Client: Which surface of the target does this nanobody cover?

Consultant: It is modelled over two helical stretches and neighbouring loops of a LysR-family transcriptional regulator from the Pseudomonas syringae group. All structures and binding outcomes here come from evaluating computed interfaces, not from measurement.

Client: Here is the target: MTITRTAWPCWSEAILRSKSEPQGRVVISCPPALAAMGFNETIARFAAEHPKVQIQVESTNRRVDPLTENIDIALRVRFPPLEDDGLVVKKLGHSAQRLVARADLAARLSATPSLDALSTLPSLDMPSSNHEHRWLLETQPGHYAEIRHTPRLISSDLDMMLQAALQGVGVAQLPELIVREALQDGRLVELFSEHRPKCGIVHAVFASRRGLLPAVRGLLDVFETSFKELSLSPDSLYCSLNRTNSRIQDH

And the starting binder: EVQLVESGGGLVQPGGSLRLSCAASGFALRYITMSWVRQAPGKGLEWIGRILPSGNTDYNPSLKSLVTISRDNSKNTLYLQMNSLRAEDTATYYCARTLGMGSDDPLYGIDYWGQGTTVTVSS

Backbone model:
């Protein structure tokens, strides 16, 4: 098998991928949470529209390095402050967050609860590398109160957290897109809507040389368009005004 | 302790209007689905409507044109506005708290009731 991949076919594909037509192989790293929020459909639709492109999707919450791992585009959600790691970053949009619970948990709060009352309720969270779990809830524009909690269930799978919240296991911070229907029909209620959690930033990370490839640029464009359409709501506007804007370089 | 206290009932002439109030204590009304229910003398319970935490309202179709449910979250108070009252609207009116959803029975999941306030419509 040592001869089946000559440098000449590799060079030919690289040249073709630099032209205006999307073609060639593209490897995407995507957190399962973003896939659930609609990125799977977007990627599949792009593949259907561009039959010359081969797409490989690696589903992982691990922070991949596009420079060393043969990843063309790494999708990420980060919360400010952001660190610059020398890669090109394209901001795709904001992930509005909501603090939610089933009505019976919300009913345990007093008529005029303080934020500290959240510590009396069971909670849910994603894994934390330092085992600390906290919510950052806005008290004034750009200012956040830190509320510590000890989750009863910890999962990196947002569907698992959503199902646990629906079953009344605990209070969760979840993306608005994930809880939109449950909030509309009353299966979940929003807690402290005047003190919403800090927004996440959805972005794509790639090496600068890959950003010139038509398949990579085409994917980045549809990611931005699809996420913007999915995330538009009156409540998501507060994320866009300036509070979650950070040092994301746009190339 | 959860309490629901209705007020604003009384005697009213046919064609009149009346606003009932329900003062809630022991919980944050804004997070909870609240209902109005009435019982005419000698009759069963009749669900009037509800207001969800979102502020959306849902009414008994036979009463929809006659009633409006609202709330003031800062006063932790629920309201029922009734217009064009008729003799058949004579009843005891209750506010109720609901923790359950997902049933066709609009009375499903009510866990607390007020004492009621009586409305009498007569000329």
């Amino acid at each position: 098998m040592t001869i089946t991949r000559t440098a000449w076919p590799c060079w030919s594909e690289a040249i073709l991928r630099s032209k205006s037509e999307p073609q060639g192989r593209v490897v995407i790293s995507c957190p399962p949470a973003l896939a659930a929020m609609g990125f799977n459909e977007t990627i599949a639709r792009f593949a259907a529209e561009h039959p010359k492109v081969q797409i490989q999707v690696e589903s992982t919450n691990r922070r991949v390095d596009p420079l060393t791992e043969n990843i063309d585009i790494a999708l990420r959600v980060r919360f400010p402050p952001l660190e610059d790691d020398g890669l090109v970053v394209k901001k795709l949009g904001h992930s509005a967050q909501r603090l939610v619970a089933r009505a019976d948990l919300a009913a345990r709060l007093s008529a005029t609860p303080s934020l500290d009352a959240l510590s009396t309720l069971p909670s849910l969270d994603m894994p934390s590398s330092n085992h600390e779990h906290r919510w950052l809830l806005e008290t004034q524009p750009g200012h956040y109160a830190e509320i510590r909690h000890t989750p009863r269930l910890i999962s990196s799978d947002l569907d698992m957290m959503l199902q646990a919240a629906l079953q009344g296991v605990g209070v969760a911070q979840l993306p608005e897109l994930i809880v939109r229907e449950a909030l509309q029909d009353g299966r979940l209620v929003e807690l402290f809507s005047e003190h919403r959690p800090k927004c996440g930033i959805v972005h794509a990370v790639f090496a600068s040389r890959r950003g010139l490839l038509p398949a990579v640029r085409g994917l980045l464009d549809v990611f931005e368009t699809s996420f913007k359409e999915l995330s538009l709501s009156p409540d998501s506007l507060y994320c866009s005004l300036n509070r979650t804007n950070s040092r994301i370089q746009d190339h | 302790e959860v309490q629901l206290v209705e007020s604003g009932g009384g005697l009213v002439q046919p064609g009149g209007s009346l606003r009932l109030s329900c003062a809630a204590s022991g919980f944050a009304l804004r997070y909870i689905t609240m209902s109005w229910v009435r019982q005419a003398p000698g009759k069963g319970l009749e669900w009037i409507g509800r207001i969800l935490p979102s502020g959306n309202t849902d009414y008994n179709p036979s009463l929809k044109s006659l009633v409006t449910i609202s709330r003031d979250n800062s006063k932790n108070t629920l309201y029922l506005q009734m217009n064009s009252l008729r003799a058949e609207d004579t009843a005891t009116y209750y506010c109720a708290r609901t923790l359950g959803m997902g049933s066709d029975d609009p009375l499903y999941g009510i866990d607390y009731w007020g004492q009621g306030t009586t409305v009498t419509v007569s000329s």

How does R30S compare with the start in affinity?

Consultant: The start has no reliable pose, so the contacts of its CDR1 residue Arg30 are unknown. The variant is predicted to fall short. It also lacks a reliable pose, so contacts cannot say why.

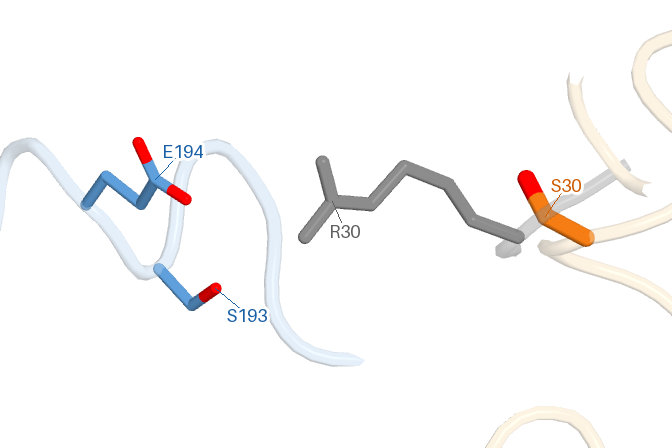
R30S near target Ser193 and Glu194, with the old side chain gray, the new one orange and target residues blue. Throughout, dashed lines are the polar contacts of just the one model drawn; the description keeps to bonds found in a majority of the models.

Client: Would A28W outcompete the start?

Consultant: Binder Ala28, also in CDR1, has no assignable partners. The variant is expected to lose. Its placement is uncertain, though tryptophan may be too bulky here.

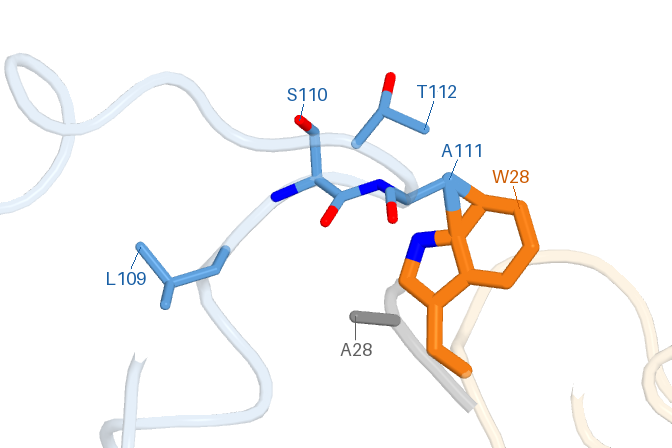
A28W beside target Leu109, Ser110, Ala111 and Thr112.

Client: Does M101Y weaken the interaction?

Consultant: Binder Met101 lies in CDR3, its contacts likewise unknown. No, the predicted interaction is essentially unaffected. No clear pose emerges, and the start remains the current lead.

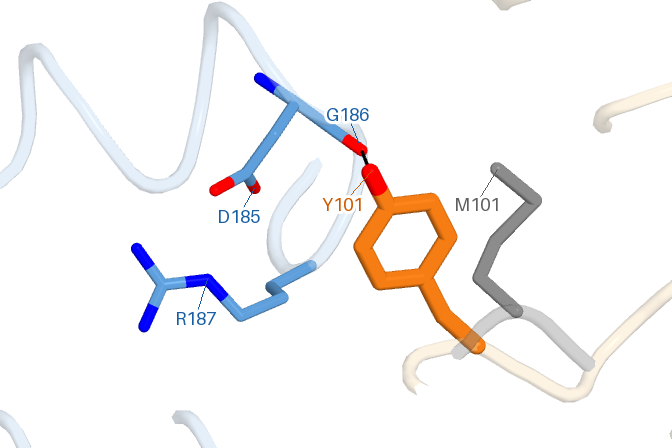
M101Y beside target Asp185, Gly186 and Arg187.

Client: G100L would impair recognition of the target. True?

Consultant: Binder Gly100 is next door in CDR3, with no known partners. Not true; predicted recognition improves greatly, and this variant becomes the current lead. The binder now takes a definite pose, yet Leu100 makes no consistent target contact. Replacing flexible glycine may restrain the loop so that its neighbours can engage.

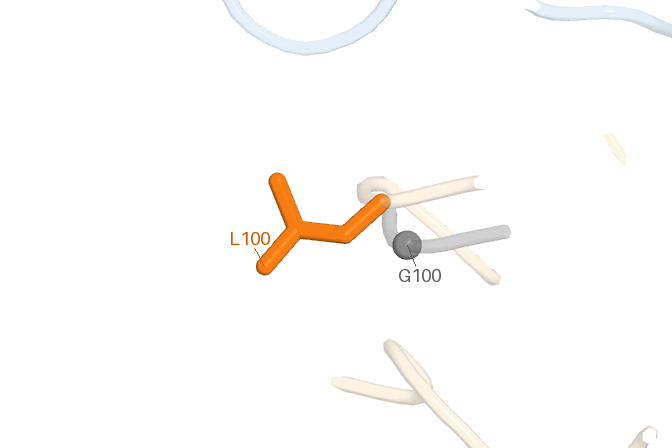
G100L, with no target residue near enough to draw.

Client: Before I order Y31N on top of that, does it hurt binding?

Consultant: Tyr31, in CDR1, rests against target Ala106, Leu109 and Leu191 and hydrogen-bonds to the backbone of Phe192. Yes, predicted binding suffers badly. The pose becomes unreliable, probably because short, polar asparagine cannot cover that hydrophobic patch.

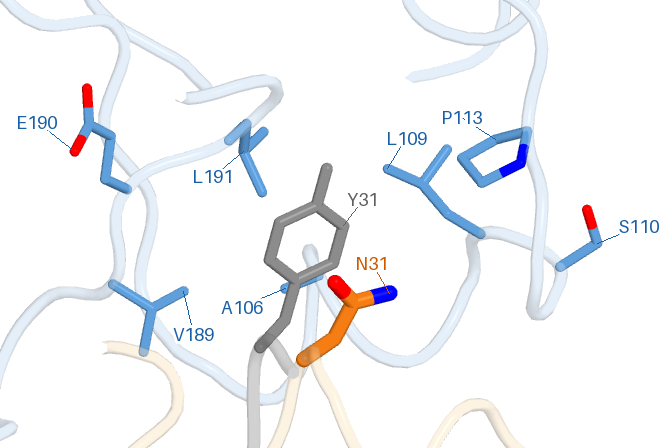
Y31N among target Ala106, Leu109, Pro113 and Leu191.

Client: How would A28T change engagement with the target?

Consultant: In the current lead, Ala28 sits against target Ala111. The substitution sharply weakens modelled engagement. Threonine keeps that contact and adds hydrogen bonds to the backbone of target Ser110 and Ala111, but binder Leu99 loses target Ala107. The larger, branched side chain may shift the binder, costing more than the bonds repay.

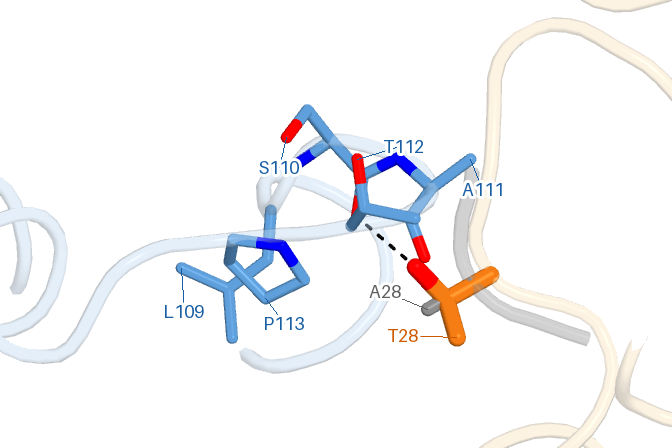
A28T beside the target stretch from Leu109 to Pro113.

Client: How does I32F compare with the current lead in affinity?

Consultant: Ile32, in CDR1, lies against Ala103 and Ala107 on a target helix. The variant is predicted to fall short. Phenylalanine touches both alanines, but binder Leu99 again loses target Ala107, suggesting that the ring crowds a shared surface.

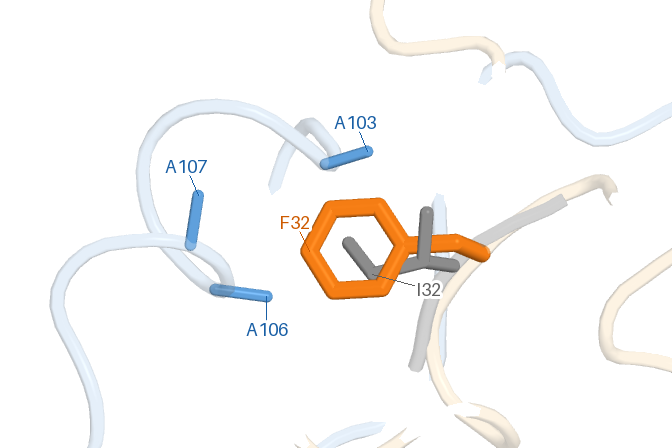
I32F beside target Ala103, Ala106 and Ala107.

Client: Would Y31D outcompete the current lead?

Consultant: This replaces binder Tyr31, with its hydrophobic contacts and backbone hydrogen bond. No, it is expected to lose heavily. No dependable pose remains; burying a charge against the target's leucines would probably be costly.

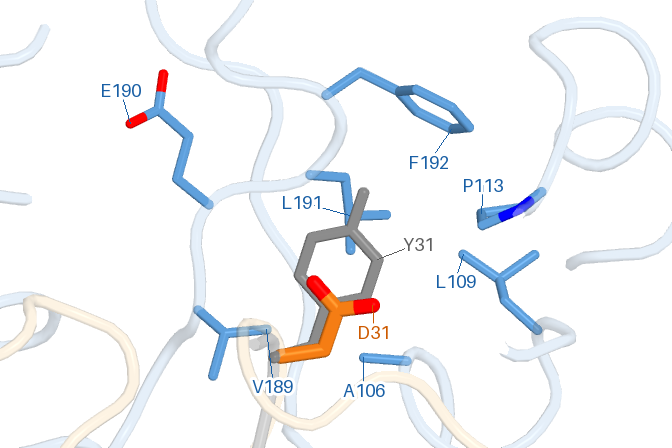
Y31D laid onto the current lead's pose, near target Ala106, Leu109, Leu191 and Phe192.

Client: Does R97H weaken the interaction?

Consultant: Arg97, at the base of CDR3, only grazes target Ala107. Yes, the computed interaction weakens greatly. The variant cannot be placed reliably, which so slight a contact does not explain. Arginine may support the loop's shape.

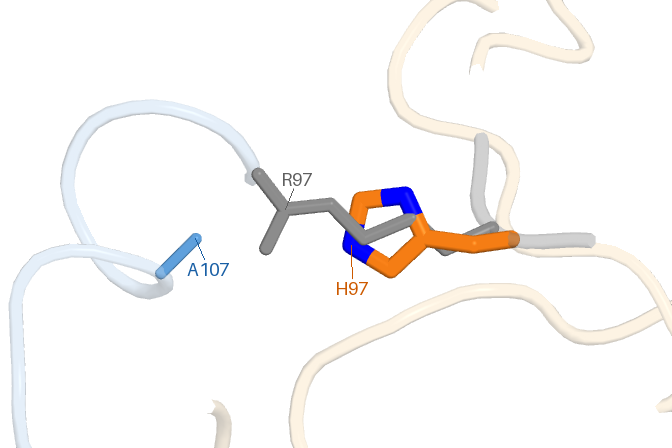
R97H beside target Ala107.

Client: Y31F would impair recognition. True?

Consultant: Binder Tyr31 offers a ring to the hydrophobic patch and a hydrogen bond to target Phe192. True, predicted recognition is impaired, though less than with asparagine or aspartate. Phenylalanine contacts target Ala106, Leu109, Pro113 and Leu191, but the hydrogen bond is gone. The ring apparently preserves the pose, while the hydroxyl adds to the fit.

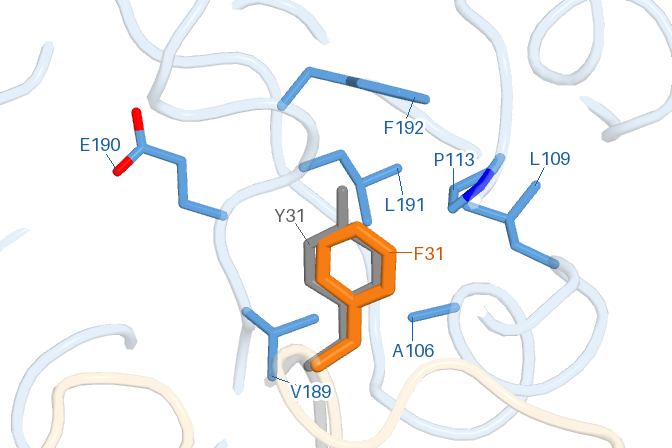
Y31F among target Ala106, Leu109, Pro113, Leu191 and Phe192.

Client: Before L99F goes on the order sheet, does it hurt binding?

Consultant: Leu99, in CDR3, nestles against target Ala103, Asp104 and Ala107. Yes, binding is predicted to suffer severely. There is no trustworthy pose; a rigid ring probably fits this helix less well than leucine does.

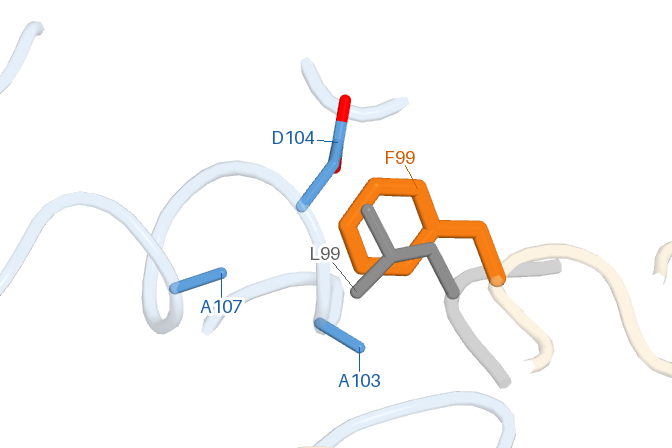
L99F beside target Ala103, Asp104 and Ala107.

Client: How would S54A change engagement?

Consultant: Ser54, in CDR2, brushes target Leu183 and Gln184. The substitution strengthens predicted engagement and joins G100L in the current lead. Alanine only skims Leu183, but binder Asn56 gains a hydrogen bond to the backbone of target Gln184. Removing the hydroxyl may let the loop settle more snugly.

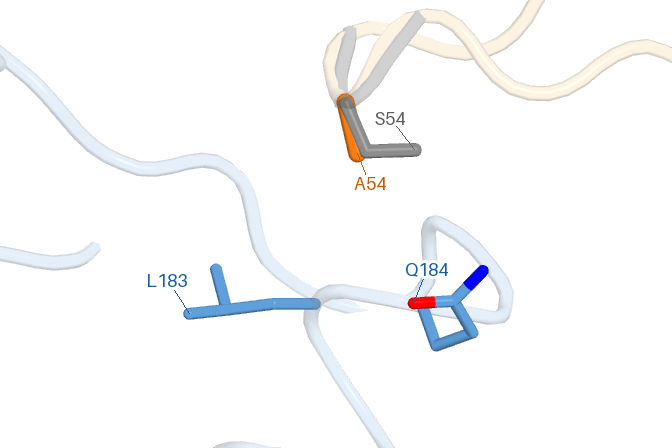
S54A beside target Leu183 and Gln184.

Client: In this background, how does M101Y compare with the current lead?

Consultant: Binder Met101 now lies along target Gly186 and Arg187. The variant falls short in predicted affinity. Tyrosine contacts target Asp185 and Arg187, while binder Ile32 loses target Ala103. Flexible methionine may follow this loop better, a difference perhaps hidden in the earlier, neutral step, which had no settled pose to disturb.

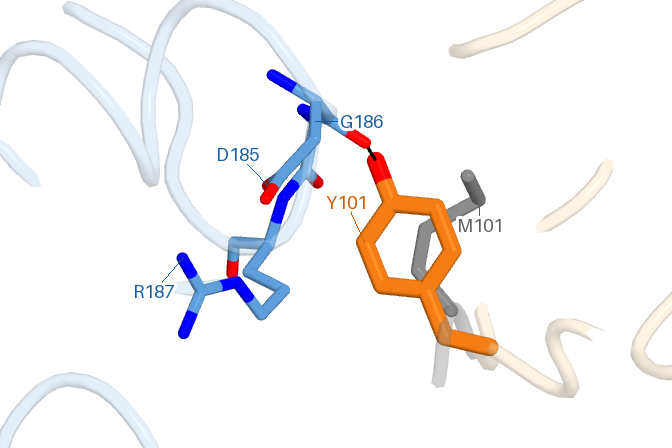
M101Y near target Asp185, Gly186 and Arg187.

Client: Would Y31T outcompete the current lead?

Consultant: Binder Tyr31 still meets target Ala106, Leu109, Leu191 and the Phe192 backbone. No, the variant is expected to lose by a wide margin. Its pose is unresolved. Threonine has a hydroxyl but presumably lacks the reach and breadth of the ring.

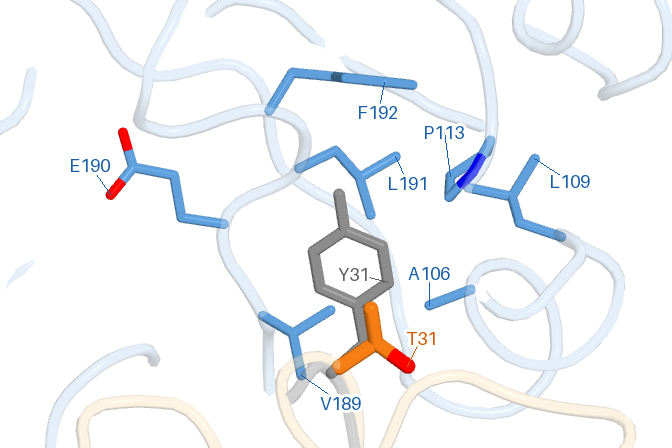
Y31T laid onto the current lead's pose, near target Ala106, Leu109, Leu191 and Phe192.

Client: Which design ranks best overall?

Consultant: G100L/S54A, predicted to bind far better than the start, with moderate confidence in its modelled interface. Its sequence is: EVQLVESGGGLVQPGGSLRLSCAASGFALRYITMSWVRQAPGKGLEWIGRILPAGNTDYNPSLKSLVTISRDNSKNTLYLQMNSLRAEDTATYYCARTLLMGSDDPLYGIDYWGQGTTVTVSS

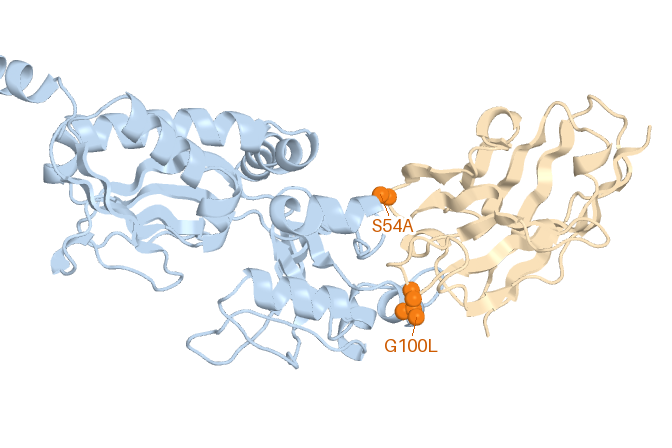
The whole complex, with the target pale blue, the binder pale orange and the G100L/S54A side chains as orange spheres.

Client: What does this target want from a binder?

Consultant: The predictions favor tyrosine at binder position 31, covering target Ala106, Leu109 and Leu191 while bonding to the Phe192 backbone. They favor aliphatic Ile32 and Leu99 against the target's alanine-rich helix, small Ala28 beside target Ala111, and flexible Met101 along target Gly186 and Arg187. Binder Leu100, Arg97 and Ala54 are preferred despite little direct contact, possibly because they shape the loops.

The model also shows a salt bridge from binder Arg30 to target Glu194. Binder Leu52, Pro53 and Asn56 meet target Asp185, Val189 and Gln184 respectively, though no step substitutes those three.

The predictions argue against aromatic rings at binder positions 28, 32, 99 and 101, glycine at 100, serine at 30 and short polar residues at 31. They also caution against gaining hydrogen bonds at the expense of neighbouring packing.